A binder for this site on CmpD, the ATP-binding protein of a bicarbonate transporter, has to cover exposed leucine and aromatic side chains while accommodating the charges and backbone polar groups among them. The structures and binding effects described here are computed estimates that still require experimental testing.

Target sequence: MVELELRNVSYQYEKDTFSVQELNWKLHRGEIHCWLGRSGSGKTTLLQLAAGLKQPTGGKVLHQDVPVEEPLSDIGFVFQDATLLQWKKVIDNILLPIQLKRKITEEDIAYAKALLEMLQIQHLFDRYPSTLSGGQKSRVAIARALVTRPTLLFCDEPFAALDLLTKEELQNELLYLNQSKNIAMLFVTHDVSEAAFLADQIGVMEKGAFIYRQQAPDWSNVNSHRRDTPLFRDYCMGIRQSLEETAHA

Starting 69-residue minibinder: MIHPTLQKYYEALNGKQKRLLRIGAKEDPEANDMLVLYAKLYPPHPERLLPLIKEYLEYFEEQQKKKKQ

The two are predicted to dock like this:
């Protein structure tokens, strides 16, 4: 089923200048898609439009066939910085999306703790953000995004501040979450290997347009070990070449 | 100046809290940006964000006292 659709989406930042113009995209339930591009490509603006944080100046965005006029309560958002509130404990940060909408129940607390366990940070529930590593903060931010049981997760450069080992662990966890909970995910990045590892489909963006679209190889035989294959290397090289060819146009 | 997204919450604060929010917006722009972000993500429930803002202001005031070195 189509979870997210962009129909001829445009956003005019200034008179005579479009950040994105007449873009189309479909994301199905349980898929991971990526918009890959350099700074200034329009990828972050488009992600914000898709999440309802900005309203398009032309076209429309639909969640489950319903036009998006404001952020929906059944989506999650992971930001580049974890954006944890320093004066709140881990568990309270995770529960914040619920707290802002209604009274927290014991079921909500139990679910938040289950999310921490799934992300292997259950022992941190009573800690403050200042005591956490960057990877631990990222996992708390993911738990926060999932606490409302969304069917759609948006991620804005979710690995940008992480070292290689931590990045790979988090990528494996996101892949597991996608597969086990059937959550649709849409992330933006400038890193080809991040896109190649996670995404079922990649849209390469430059100057507010999709210049290249790529469907992932079949990873079912290697799944989480896909990064260690010659096919992965070749796949990354192909995507990187498409970026270089467009940059010279 | 208070970000337009926070204006209705600002109006609900007392005089001391208003001053603290203005100071925090200038001296703690990261926290201000996060408050703006949460206000945008959960727009039909303004009364539920106000307690969070008040908590932040208490925290901000305590941090100002500790950092007076």
């Amino acid at each position: 089923m189509v979870e997210l659709e962009l129909r001829n989406v445009s956003y005019q930042y200034e008179k005579d200048t479009f950040s994105v113009q007449e873009l189309n995209w479909k994301l199905h339930r349980g898929e991971i898609h990526c918009w890959l591009g350099r700074s200034g490509s329009g990828k972050t603006t488009l992600l914000q439009l898709a999440a309802g944080l900005k309203q398009p100046t032309g076209g429309k965005v639909l969640h489950q066939d319903v036009p998006v006029e404001e952020p929906l309560s059944d989506i999650g958002f992971v930001f580049q910085d974890a954006t944890l509130l320093q004066w709140k404990k881990v568990i309270d940060n995770i529960l914040l999306p619920i707290q802002l909408k209604r009274k927290i129940t014991e079921e909500d607390i139990a679910y938040a703790k289950a999310l921490l366990e799934m992300l292997q940070i259950q022992h941190l529930f009573d800690r403050y953000p200042s005591t956490l590593s960057g990877g631990q903060k990222s996992r708390v931010a993911i738990a926060r995004a999932l606490v409302t049981r969304p069917t759609l997760l948006f991620c804005d450069e979710p690995f940008a501040a992480l070292d290689l080992l931590t990045k790979e662990e988090l990528q494996n966890e996101l892949l597991y979450l996608n597969q086990s909970k059937n959550i649709a995910m849409l992330f933006v990045t400038h890193d080809v290997s991040e896109a190649a590892f996670l995404a079922d489909q990649i849209g390469v963006m430059e100057k507010g347009a999709f210049i290249y679209r790529q469907q992932a190889p079949d990873w079912s035989n290697v799944n989480s070990h896909r990064r260690d294959t010659p096919l992965f290397r070749d796949y990354c090289m192909g995507i990187r070449q498409s970026l270089e060819e467009t940059a010279h146009a | 100046m208070i970000h337009p997204t926070l204006q209705k919450y600002y109006e609900a604060l007392n005089g001391k809290q208003k001053r603290l929010l203005r100071i925090g917006a200038k001296e703690d722009p990261e926290a201000n940006d996060m408050l703006v972000l949460y206000a945008k993500l959960y727009p039909p429930h303004p009364e539920r964000l106000l307690p969070l803002i008040k908590e932040y202001l208490e925290y901000f005031e305590e941090q100002q006292k500790k950092k007076k070195q």

Each round modifies the incumbent, the best design so far. Replaced residues belong to the binder, and their contact partners to the target.

## Round 1

L37V shortens a helix 3 leucine resting on target Phe79. In helix 4, E55V removes a salt bridge to Lys88 and Y56L a ring against Trp87. Together they sharply weaken predicted binding. No reliable pose emerges, so the loss cannot be traced to particular contacts.

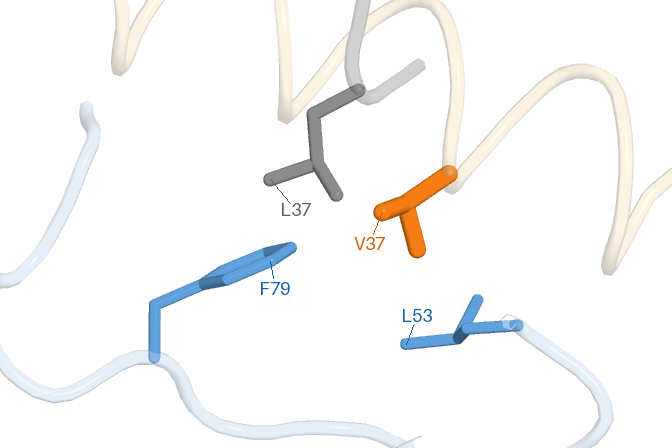
L37V near Leu53 and Phe79, with the old side chain gray, the new orange and target residues blue. Throughout, dashed lines are the polar contacts of just the one model drawn; the text follows the consensus of the predictions, so the two can differ.

## Round 2

H45W replaces a loop histidine grazing target Leu100 and Lys101, R48N a helix 4 arginine lying along Leu100 to Arg102, and Y56W a partner of Trp87. Here the replacements lower predicted binding. Trp45 meets Leu100 and Trp56 keeps Trp87. Asn48 hydrogen-bonds to the Gln99 and Leu100 backbone, which may not repay the loss of arginine's reach.

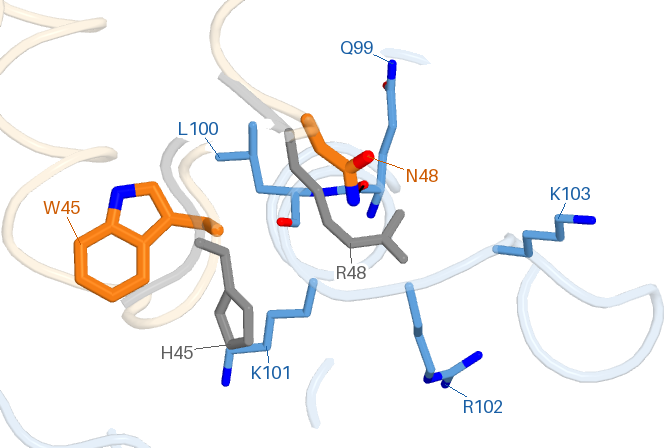
R48N and H45W beside target Gln99 to Lys103.

## Round 3

L37R alters the contact with target Phe79, and H45I the loop histidine. Y38F removes a helix 3 hydroxyl bonded to Arg144 and the Thr83 backbone. Introducing them leaves predicted affinity about unchanged, and the incumbent stays. Arg37 adds a salt bridge to Asp81, possibly offsetting the hydrogen bonds that Phe38 cannot make.

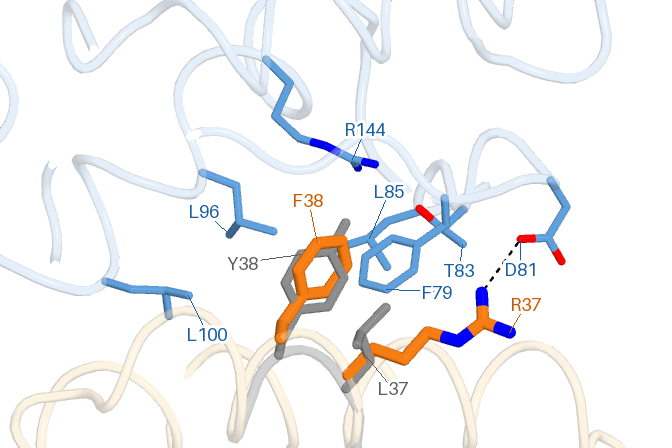
Y38F and L37R with target Phe79, Asp81, Thr83 and Arg144.

## Round 4

Y56G deletes a side chain lying against target Trp87. With it in place, the target is predicted to be engaged less well than by the incumbent. Gly56 scarcely reaches the indole, and glycine's flexibility may also destabilize helix 4.

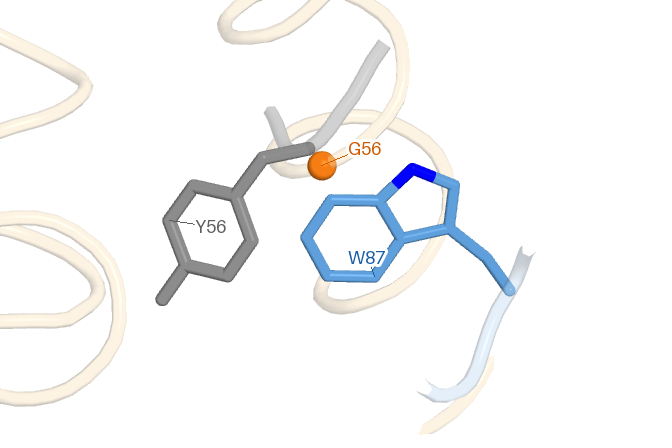
Y56G beside target Trp87.

## Round 5

Y59D exchanges another helix 4 ring on target Trp87 for a carboxylate. Judged against the incumbent, it confers diminished predicted binding. Asp59 still touches Trp87, but a small charged group probably covers the indole poorly.

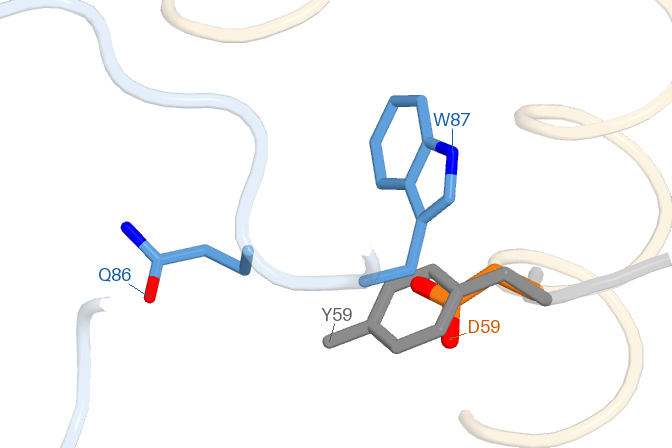
Y59D near target Gln86 and Trp87.

## Round 6

M34S, Y38N and L41M all lie in helix 3. Met34 covers target Thr83 to Leu85, Tyr38 contacts Leu85, Leu96 and Leu100 alongside its hydrogen bonds, and Leu41 meets Leu53 and Phe79. The computed verdict is an improved binder, which becomes the incumbent.

Ser34 touches only Thr83, Asn38 preserves the bonds to Thr83 and Arg144, and Met41 additionally reaches Pro71, Ile75 and Phe77. Smaller polar groups near the target backbone and wider nonpolar coverage may both contribute.

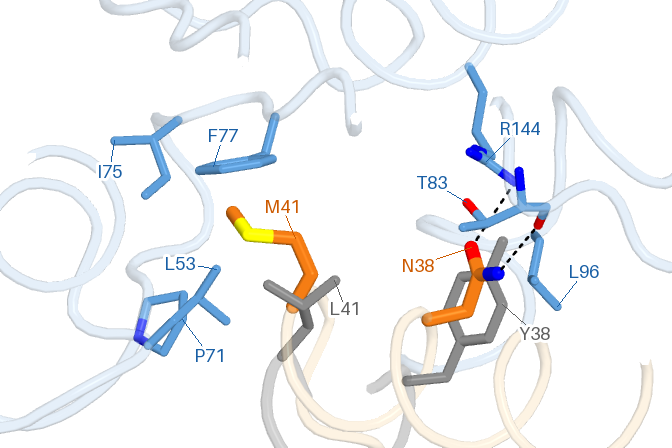
L41M and Y38N with target Pro71, Phe77, Thr83 and Arg144.

## Round 7

In helix 3, A31Y enlarges a residue skimming target Trp87, and K40F alters one skimming Leu53 and Pro71. S34Q lengthens the partner of Thr83, while M41I puts a branched residue on the Phe77 patch. Their predicted effect is to weaken binding greatly. Tyr31 finds no stable partner and Ile41 loses Pro71 and Ile75, although Phe40 packs closer and Gln34 bonds to the Leu84 backbone. These mixed contacts do not explain so large a loss.

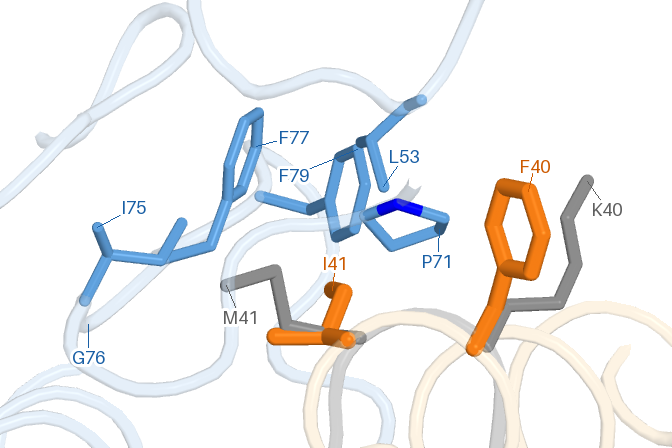
M41I and K40F near target Leu53, Pro71, Phe77 and Phe79.

## Round 8

M41H replaces the methionine on the target's Phe77 patch, while Y56L and Y59F replace the tyrosines on Trp87. Here predicted binding holds roughly steady, and the incumbent remains. His41 retains Leu53, Phe77 and Phe79. Leu56 and Phe59 both keep Trp87, suggesting that nonpolar cover matters more there than the hydroxyls.

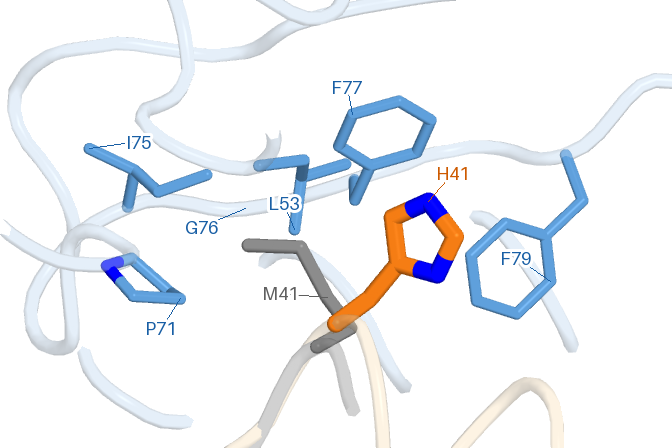
M41H against target Leu53, Phe77 and Phe79.

## Round 9

S34M returns methionine in place of the serine touching target Thr83. Introducing it decreases predicted affinity. Met34 gains no partner, and binder Met41 loses Pro71. A long nonpolar chain seems ill suited to this polar edge.

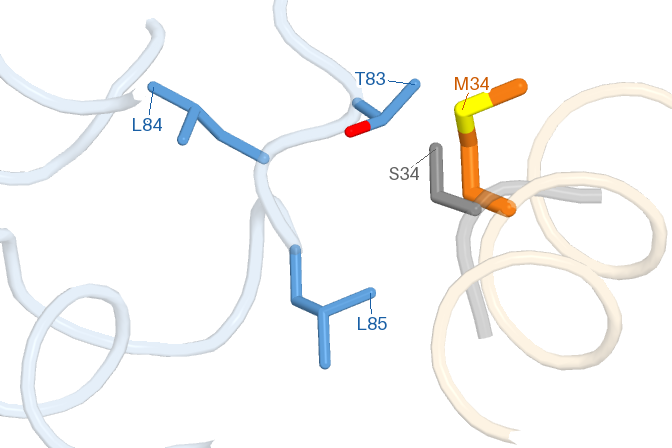
S34M beside target Thr83, Leu84 and Leu85.

## Round 10

S34N gives the same neighbor of target Thr83 a short amide. With it, modelled engagement is better than the incumbent's, and the replacement is carried forward. Asn34 hydrogen-bonds to the Leu84 backbone, and binder Leu37 gains Thr83. This local fit apparently outweighs reduced packing by binder Met41.

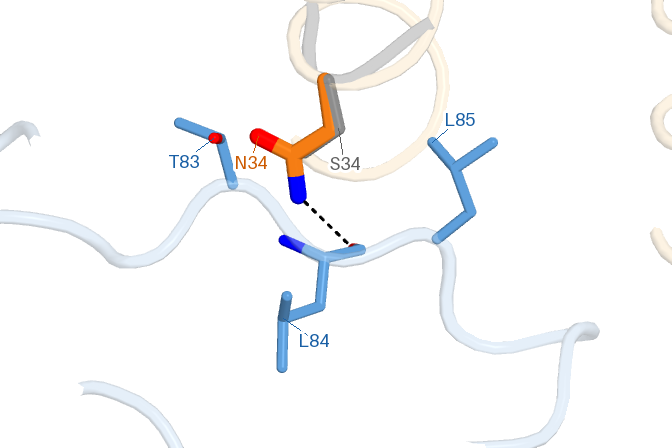
S34N beside target Thr83, Leu84 and Leu85.

## Round 11

N34D changes the amide bonded to target Leu84, and M41L the residue on Phe77 and Phe79. P44K replaces a loop proline on Leu100, and L49M a helix 4 leucine just short of it. Against the incumbent, the set confers improved predicted binding and is adopted.

Lys44 forms a salt bridge with Glu70, Met49 settles against Leu100, Leu41 adds Leu53, and Asp34 contacts Thr83 and Leu85. The charge pair and added packing plausibly outweigh hydrogen bonds lost at binder positions 34 and 38, though no replacement is isolated.

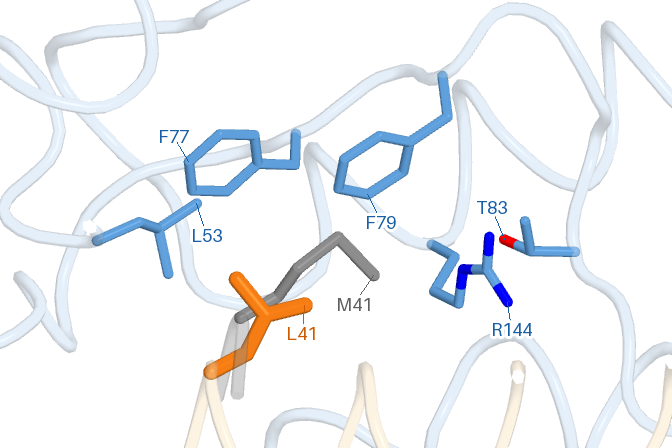
M41L among target Leu53, Phe77 and Phe79.

## Round 12

L37A trims the contact with target Phe79 and Thr83, and K40Q alters a marginal neighbor of Leu53 and Pro71. M49Y and Y59W enlarge residues on Leu100 and Trp87, respectively. The computed verdict is an impaired binder. All four keep their partners and Trp59 adds Gln86, so the cause is unclear, although alanine offers Phe79 less surface.

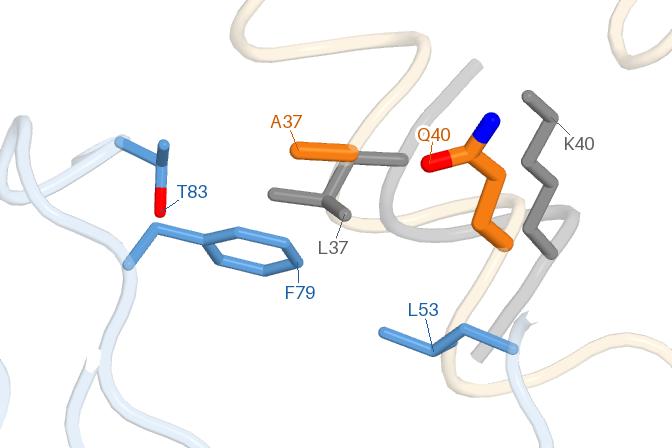
L37A and K40Q near target Leu53, Phe79 and Thr83.

## Round 13

L41Y enlarges the residue on the target's Phe77 patch, Y42W and H45W enlarge loop residues touching Lys101, and Y59V shrinks a partner of Trp87. The combination severely weakens predicted binding. The variant cannot be placed with confidence, so crowding by the larger rings is only a conjecture.

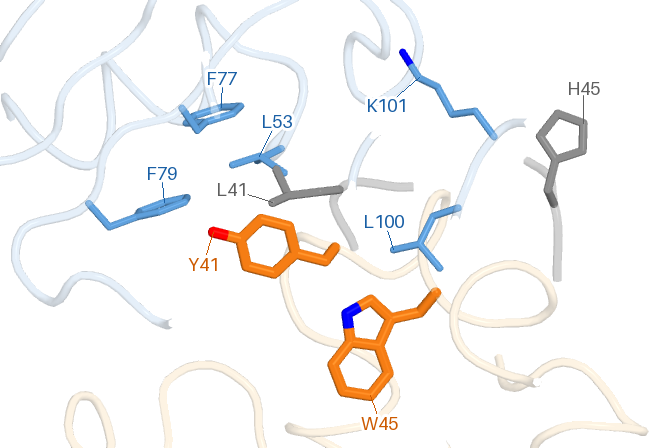
L41Y and H45W laid onto the incumbent's pose near target Phe77, Phe79 and Lys101.

## Round 14

N38F replaces an asparagine touching target Leu100, and K44P removes the bridge to Glu70. I23K in helix 2 and Q64E in helix 4 alter residues without steady partners. Here modelled binding falls. Positions 23 and 64 stay unengaged, Pro44 returns to Leu100, and Phe38 contacts Thr83, Leu85, Leu96 and Arg144. That packing may not compensate for the missing charge pair.

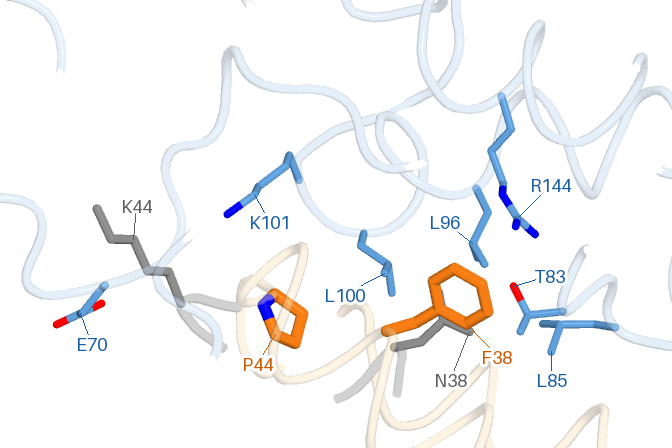
N38F and K44P with target Glu70, Leu85, Leu96 and Leu100.

## Round 15

N38F and K44P recur, joined by D34Q at the contact with target Thr83 and Leu85, and H45I at a histidine bonded to the Lys101 backbone. Introducing them decreases predicted affinity. Gln34 bonds to the Leu84 backbone and Ile45 makes a main-chain bond with Leu100, but binder Tyr42 loses Leu100 and Lys101. The absent Glu70 bridge is again a possible cause, inseparable from the other changes.

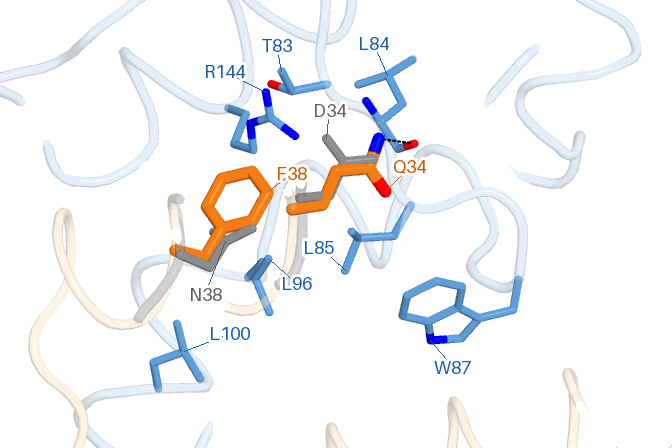
N38F and D34Q near target Thr83, Leu84, Leu85 and Arg144.

## Round 16

L35V shortens a helix 3 leucine lying against target Trp87. With it in place, predicted engagement is worse than the incumbent's. Val35 still touches Trp87, but binder Glu55 loses its hydrogen bond to that residue, suggesting that valine disturbs the fit around the indole.

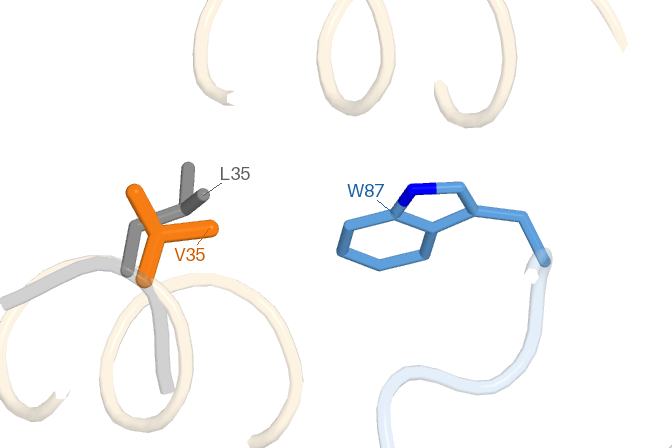
L35V against target Trp87.

## Round 17

K44Y and E55L remove the salt bridges to target Glu70 and Lys88, the latter also a hydrogen bond to Trp87. Y59H changes a ring on Trp87. Judged against the incumbent, they confer greatly diminished predicted binding. The pose shifts: His59 keeps Trp87, Tyr44 and Leu55 make only glancing contacts, and binder Arg48 approaches the like-charged target Lys101. The bridges may therefore help position the binder.

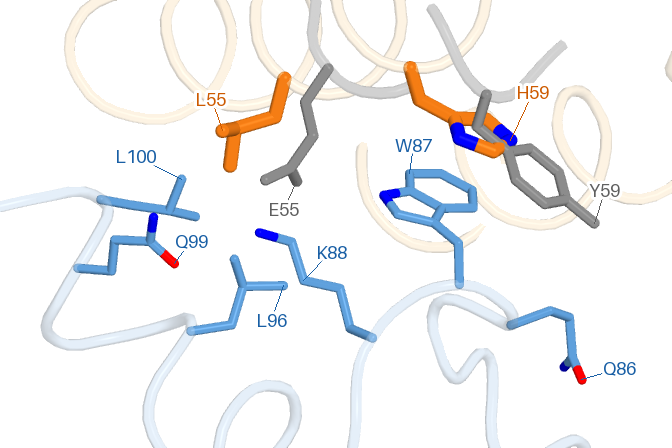
E55L and Y59H near target Gln86, Trp87 and Lys88.

## Overall result

The round 11 design ranks best, with a confidently modelled interface and far better predicted binding than the start. Its net replacements are M34D, Y38N, P44K and L49M.

Final sequence: MIHPTLQKYYEALNGKQKRLLRIGAKEDPEANDDLVLNAKLYPKHPERMLPLIKEYLEYFEEQQKKKKQ

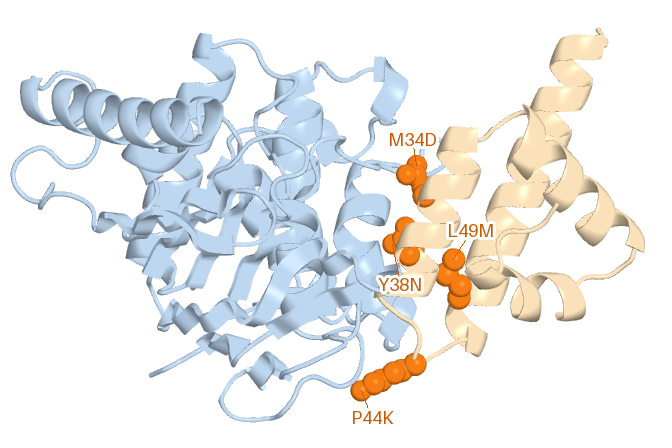
The final complex, with the target pale blue, the binder pale orange and side chains differing from the start as orange spheres.

The predictions favor nonpolar cover on three target patches: binder Leu37 and Leu41 around Phe79; Tyr42, Met49 and Leu52 around Leu100; and Leu35, Tyr56 and Tyr59 around Trp87. In the best model, binder Lys44 and Glu55 pair with target Glu70 and Lys88, while binder His45 and Arg48 bond to the target backbone. Position 34 favors a short polar side chain, and asparagine is accommodated at 38.

Single replacements argue against methionine at binder position 34, valine at 35, glycine at 56 and aspartate at 59. Less directly, combined replacements argue against removing either salt bridge or loading positions 41 to 45 with larger rings.